Client: An arginine on a target loop meets both backbone and side chains of my 77-residue minibinder. The target is a GNAT family N-acetyltransferase from Rheinheimera.

Target sequence: MTILVFASKFNFKTTRLQIQPLCPDDKALYIKLYTDERVMRFIMPALTEEQAEISFQNALKLNANLNTDRLFLTVRLLEELKPSALCCISHLDRKNGIAEIGNIVLPEAHGKQIAQDATKALIEQIQQMLAISHFVMDINKNNLAAIRGAKLLGFAQESESSNQYHKHL

Starting binder: MRYRRVRILSAAEVFELRREGLNLPADVLTVFENPPEIVDGEDLDPAYYEDDPDNPRYAYAINEDGTSTLYERIPED

Predicted structure:
Amino acid sequence: MTILVFASKFNFKTTRLQIQPLCPDDKALYIKLYTDERVMRFIMPALTEEQAEISFQNALKLNANLNTDRLFLTVRLLEELKPSALCCISHLDRKNGIAEIGNIVLPEAHGKQIAQDATKALIEQIQQMLAISHFVMDINKNNLAAIRGAKLLGFAQESESSNQYHKHL
Amino acid sequence: MRYRRVRILSAAEVFELRREGLNLPADVLTVFENPPEIVDGEDLDPAYYEDDPDNPRYAYAINEDGTSTLYERIPED
Repeated sequence: MTILVFASKFNFKTTRLQIQPLCPDDKALYIKLYTDERVMRFIMPALTEEQAEISFQNALKLNANLNTDRLFLTVRLLEELKPSALCCISHLDRKNGIAEIGNIVLPEAHGKQIAQDATKALIEQIQQMLAISHFVMDINKNNLAAIRGAKLLGFAQESESSNQYHKHL
Repeated sequence: MRYRRVRILSAAEVFELRREGLNLPADVLTVFENPPEIVDGEDLDPAYYEDDPDNPRYAYAINEDGTSTLYERIPED
């Protein structure tokens, strides 16, 4: 009997997206995302290519852990098979039933609701696989587009000054 | 600056610390196989600084299982 790595269980589609674990062939996408100053604006200073390469290898290592608390998925448009984003579990708390979700989207893919579609699908997968019903997004207060997207998905701000947005199923 | 390991964080603890004003980012730069008890702050990427980027009180590191370790600055002599 083969024991499956947790990340390998997250290979699924939506109407227009293919979502699957980060693999070595995704290096170019990963580096492009983490070195882009526009993409990283609300996260941290953009990485150098060398730093992004190290980060990529670490993300692969985390995905390879049998029961990782962090998960890195690539998002591709089905029609073009074009890589567009990463969708991630940023923190997983199986004991307390909480999952934090995050997205990083290429600038040319902005405005197409890719993050919303990927997040909705990932929530459904997490709920089905782990019976987790409490989801969190941490969104910089100046990231108005991400805040709007989270609210459309049913996340509510924890309090007036909080960056935390919560969804209970 | 040197930092001392405080504890391994659950996600609930991460969220509580963020409520208290600590910027504990989710992005990954460096992953420790065995988090050191004492470490130079320069080696704590992806730990991100808030309030005092030159001299933060807290820092942060990722473990191989995806959990996070909280570090605190050791006071200067």

Consultant: That is Arg70. All structures and binding outcomes here are computed estimates, never measured. Each candidate is compared with the template, the best design so far.

Client: Binder Ile62, on the third strand, rests against target Leu62 and Arg70, while binder Asn63 grazes Leu62. Do I62R and N63P together weaken or strengthen binding?

Consultant: They are predicted to weaken it greatly, leaving no reliable bound arrangement. Arginine could repel Arg70 and proline could distort the strand, but their effects cannot be separated.

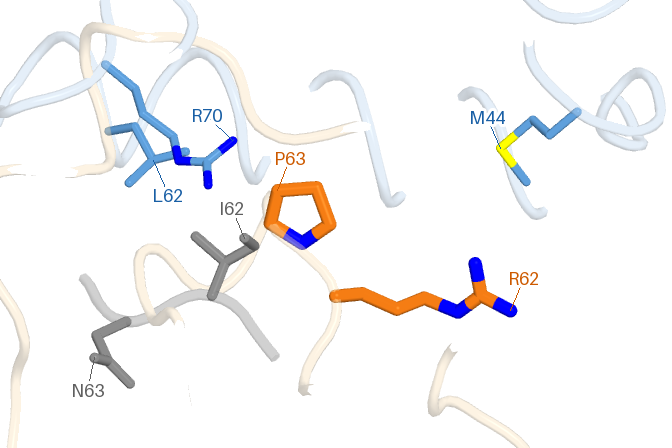
I62R and N63P overlaid on the earlier pose near target Met44, Leu62 and Arg70, with old side chains gray, new ones orange and target residues blue. The close-ups each come from a single predicted structure, whose polar contacts are dashed; the discussion ignores those that don't recur across predictions.

Client: Binder Gly66, on the fourth strand, hydrogen-bonds to target Arg70 through its backbone. Might G66Y bind more poorly?

Consultant: Yes, far poorer binding is expected. No trustworthy pose emerges. Glycine probably allows a close approach or backbone shape that tyrosine cannot.

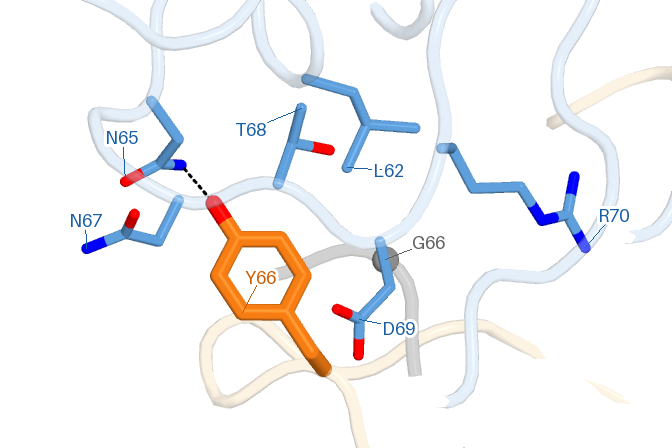
G66Y near target Asn65, Asp69 and Arg70.

Client: Binder loop residue Asp27 touches and hydrogen-bonds to target Tyr34. If we introduce D27A, should the binder improve?

Consultant: Yes, improvement is expected, and this becomes the template. Alanine nestles against target Tyr34, Met44 and Leu47. This greasy patch probably prefers a nonpolar group to a charge that must shed water.

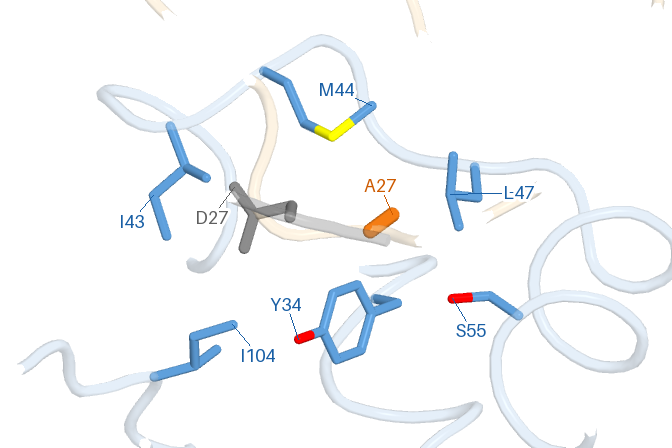
D27A near target Tyr34, Met44 and Leu47.

Client: Arg18, on the binder's first helix, forms salt bridges with target Glu100 and Asp138. Does R18V push affinity up or down?

Consultant: Down, by prediction. Valine only brushes target Asp138 and Gln164, and losing the charge pairing likely explains the decline.

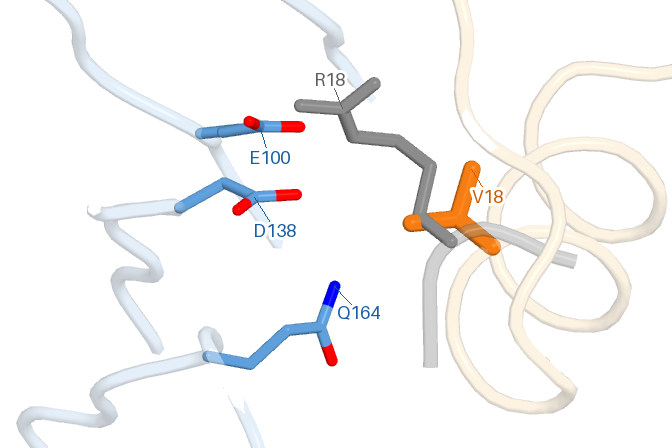
R18V near target Glu100, Asp138 and Gln164.

Client: The binder's helical Phe15 lies against target His91, Asp93, Ile98, Glu100 and Val136, and its Ala27 against Tyr34, Met44 and Leu47. With F15L and A27N, does it keep, gain or lose binding?

Consultant: It is predicted to lose a great deal. Leucine gains a backbone bond to target Gln164 but misses Asp93 and Val136, while asparagine misses Leu47. Either the smaller helix residue or the more polar loop residue could be responsible.

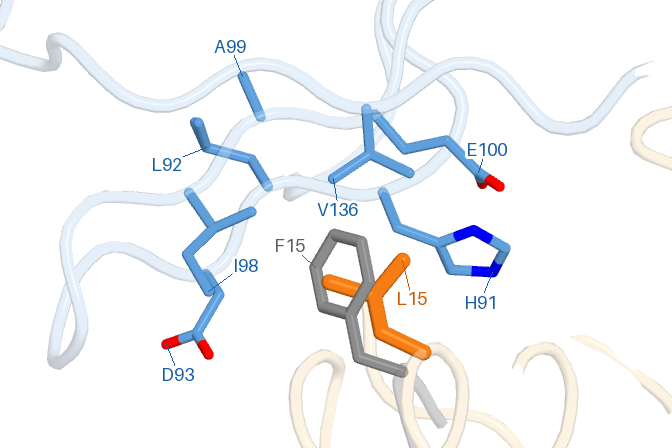
F15L near target His91, Ile98, Glu100 and Val136.

Client: Binder loop residue Leu29 touches target Gln51, and its backbone bonds to Asn58. How does L29I affect the bound state?

Consultant: The modelled bound state is destabilised. Isoleucine keeps the bond but trades Gln51 for target Leu47. Branching nearer the backbone may suit this loop less well.

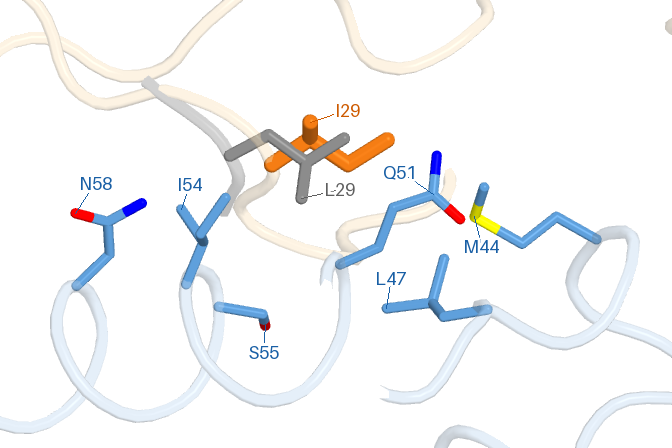
L29I near target Leu47, Gln51 and Asn58.

Client: In that loop, binder Val28 contacts target Asn58, Leu62 and Arg70, with backbone bonds to Ser55 and Asn58. Binder Thr30 skims Asn58. Do V28T and T30F weaken or strengthen binding?

Consultant: They weaken predicted binding sharply. Threonine retains only the Asn58 bond, and phenylalanine hardly engages. Lost nonpolar contact is plausible, though neither substitution is isolated.

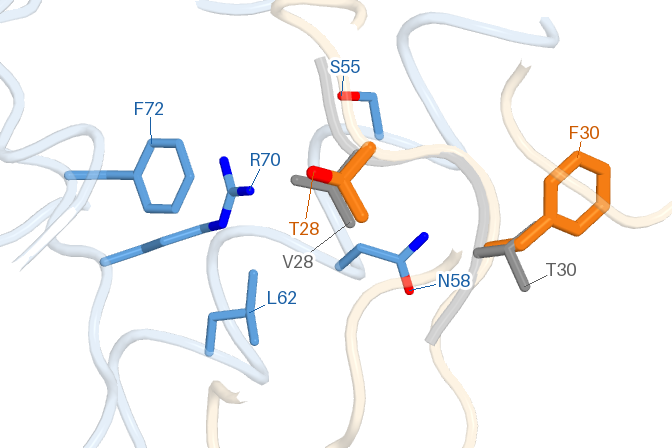
V28T and T30F near target Ser55, Asn58 and Leu62.

Client: Binder loop residue Glu64 has a salt bridge to target Lys61 and a backbone bond to Asn65. Might E64M bind more poorly?

Consultant: No, it should bind better by prediction, so the template takes it on. Methionine keeps the backbone bond and lies along Lys61 and Asn65. An exposed salt bridge may be worth less than covering lysine's hydrocarbon stem.

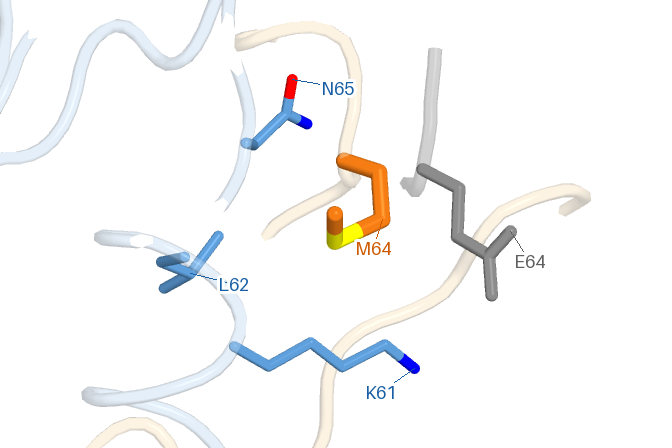
E64M near target Lys61, Leu62 and Asn65.

Client: Binder Ala27 now touches target Met44 and Leu47, with a backbone bond to Ser55. Should restoring aspartate, A27D, improve things?

Consultant: No, expect a steep decline. Aspartate contacts target Ile43 instead, and binder Pro25 loses Ile43 and Met44. Again the patch seems to disfavor a negative charge.

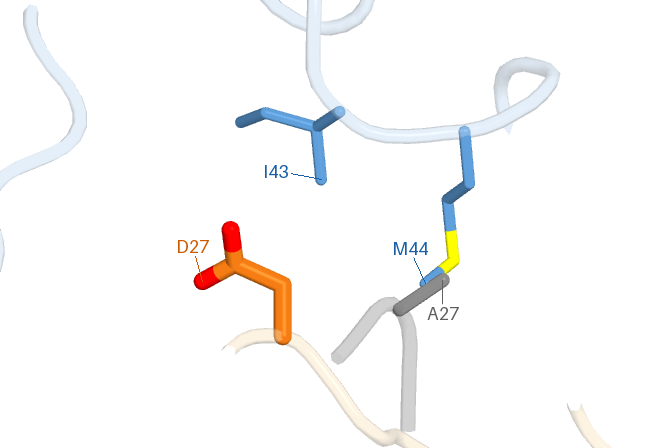
A27D near target Ile43 and Met44, with the old binder overlaid on the new pose.

Client: Ala11, on the binder's first helix, touches target Asp93. I'd welcome your opinion on whether A11V moves affinity up or down.

Consultant: Up, in the predictions, and it joins the template. Valine reaches target His91 as well as Asp93, and binder Arg18 regains a salt bridge to Asp138 that lapsed with E64M. The extra bulk may seat the helix better.

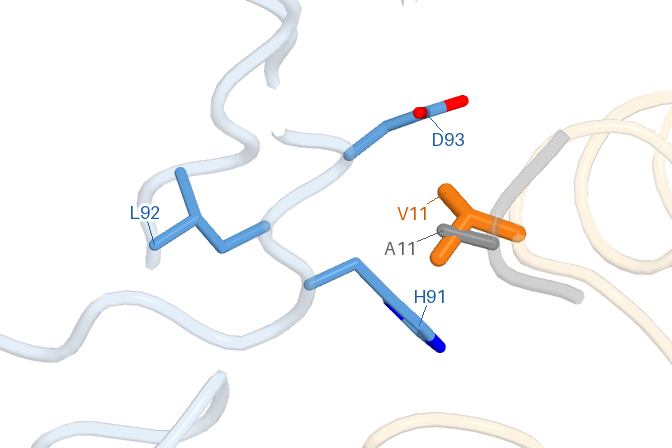
A11V near target His91, Leu92 and Asp93.

Client: Ser68, on the binder's fourth strand, hydrogen-bonds to target Arg70. Does S68A keep, gain or lose binding?

Consultant: A large loss is predicted. Alanine makes no lasting contact, and binder Phe15 also loses target Glu100 and Gln164. The serine hydroxyl probably helps hold the whole binder in position.

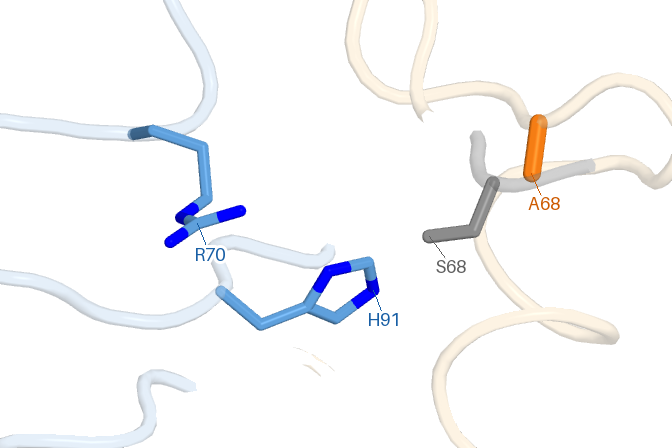
S68A near target Arg70 and His91.

Client: In this template, binder Leu29 touches target Leu47 and Gln51, still bonding to Asn58. How would you characterise L29I here?

Consultant: The computed bound state is strongly destabilised. Isoleucine keeps Leu47 and Asn58 but again misses Gln51, and binder Ser68 loses its bond to target Arg70. Shape seems to matter, since the two side chains are isomers.

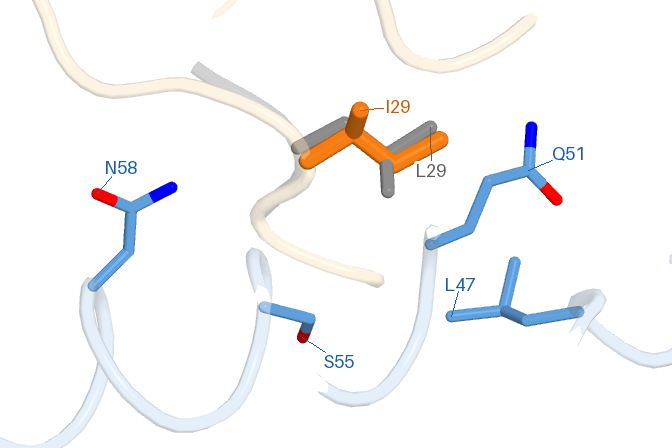
L29I near target Leu47, Gln51 and Asn58.

Client: Binder loop residue Asp65 makes only glancing contact with target Asp69. Does D65M weaken or strengthen binding?

Consultant: It weakens predicted binding. Methionine touches target Asn67 and bonds backbone to backbone with Asp69, while binder Phe15 and Pro25 lose His91 and Ile43 respectively. These contacts offer no clear explanation.

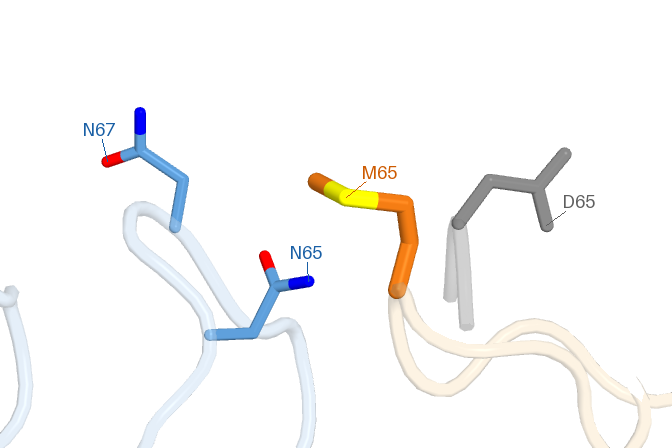
D65M near target Asn65 and Asn67.

Client: Binder Thr30 grazes target Asn58, and binder Thr67, on the fourth strand, grazes Arg70. Might T30G with T67A bind more poorly?

Consultant: No, better binding is predicted, and both enter the template. Glycine still only skims Asn58, and alanine has no persistent partner. However, binder Leu29 gains target Ile54, and binder Asp65 forms a backbone bond with Asp69. Trimming may let neighbours settle, though neither substitution can be credited alone.

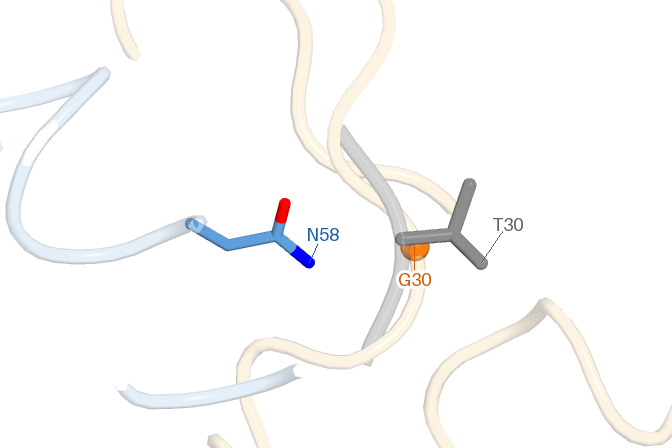
T30G beside target Asn58.

Client: Binder Phe15 now rests on target Glu100, Val136 and Gln164, with a backbone bond to Gln164. Should we expect F15R to improve the binder?

Consultant: No, expect a decline. Only the backbone bond survives, and arginine forms no salt bridge with Glu100. This surface apparently favors a broad nonpolar ring.

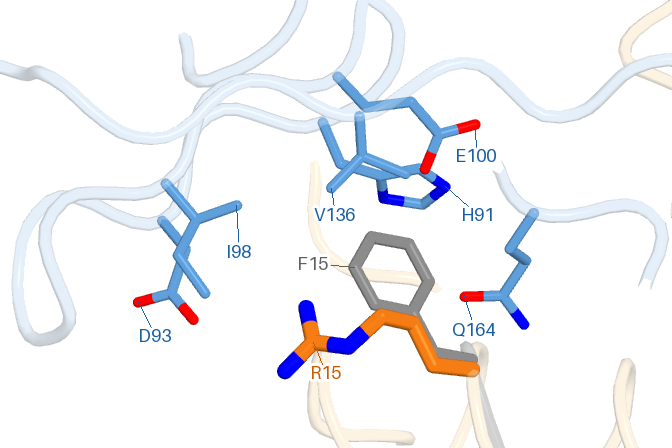
F15R near target Glu100, Val136 and Gln164.

Client: Binder Gly66 still bonds through its backbone to target Arg70. Does G66E send affinity up or down?

Consultant: Predicted affinity goes down. Glutamate keeps that bond but sits against the like-charged target Asp69, which loses its backbone bond with binder Asp65. Given the tyrosine result, added bulk may matter as well as charge.

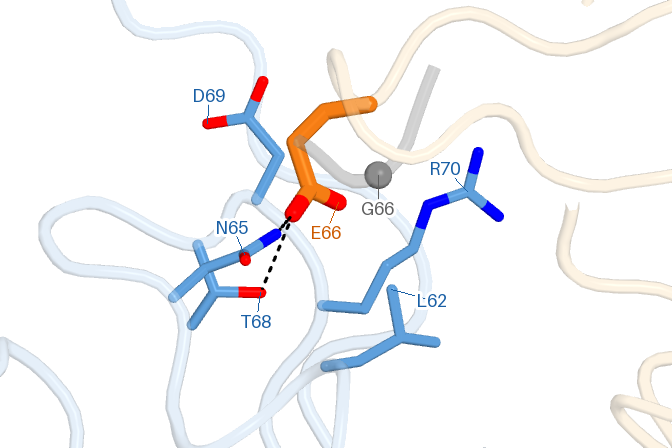
G66E near target Asn65, Asp69 and Arg70.

Client: Binder Ala27 touches target Met44 and bonds through its backbone to Ser55. Is A27L expected to keep, gain or lose binding?

Consultant: It is predicted to keep about the same binding, so the template stands. Leucine retains both partners and adds target Leu47, but binder Pro25 loses Ile43 and binder Leu29 loses Ile54. The gains and losses may cancel.

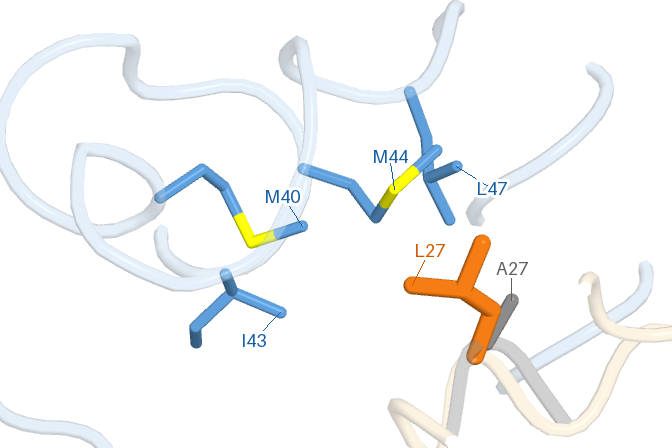
A27L near target Ile43, Met44 and Leu47.

Client: Which design comes out best overall?

Consultant: The one carrying A11V, D27A, T30G, E64M and T67A. It has a confidently modelled interface and far better predicted binding than the start.

Final binder: MRYRRVRILSVAEVFELRREGLNLPAAVLGVFENPPEIVDGEDLDPAYYEDDPDNPRYAYAINMDGASTLYERIPED

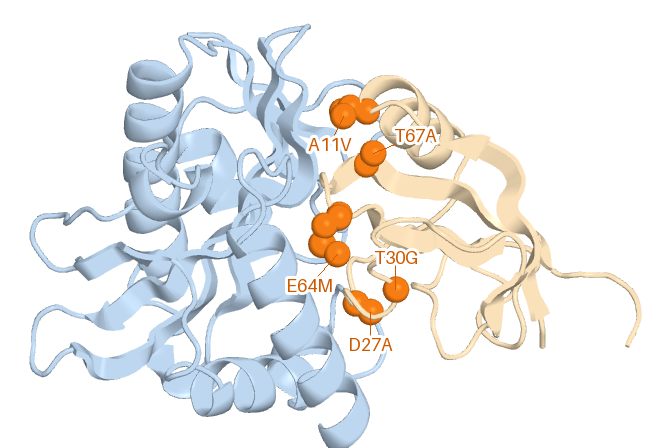
The final complex, with the target pale blue, the binder pale orange and side chains differing from the start as orange spheres.

Client: What does this target want from a binder?

Consultant: On the binder's helix, the predictions favor valine at 11 against target His91 and Asp93, phenylalanine at 15 over Val136, and arginine at 18 for Glu100 and Asp138. Binder Arg19 pairs with target Glu158, though no candidate tests it.

In the binder's central loop, they favor alanine or leucine at 27 beside target Met44, and leucine at 29 beside Gln51 and Ile54. Binder Val28 and Ile62 supply nonpolar contact, but are only substituted in pairs with other residues. Glycine at 30 and alanine at 67 are favored together.

Further along the binder, the predictions favor methionine at 64 against target Lys61, aspartate over methionine at 65, and glycine at 66 and serine at 68 for hydrogen bonds to Arg70. They argue against aspartate at 27, isoleucine at 29, arginine at 15, bulk at 66, and removing the charge at 18 or the hydroxyl at 68.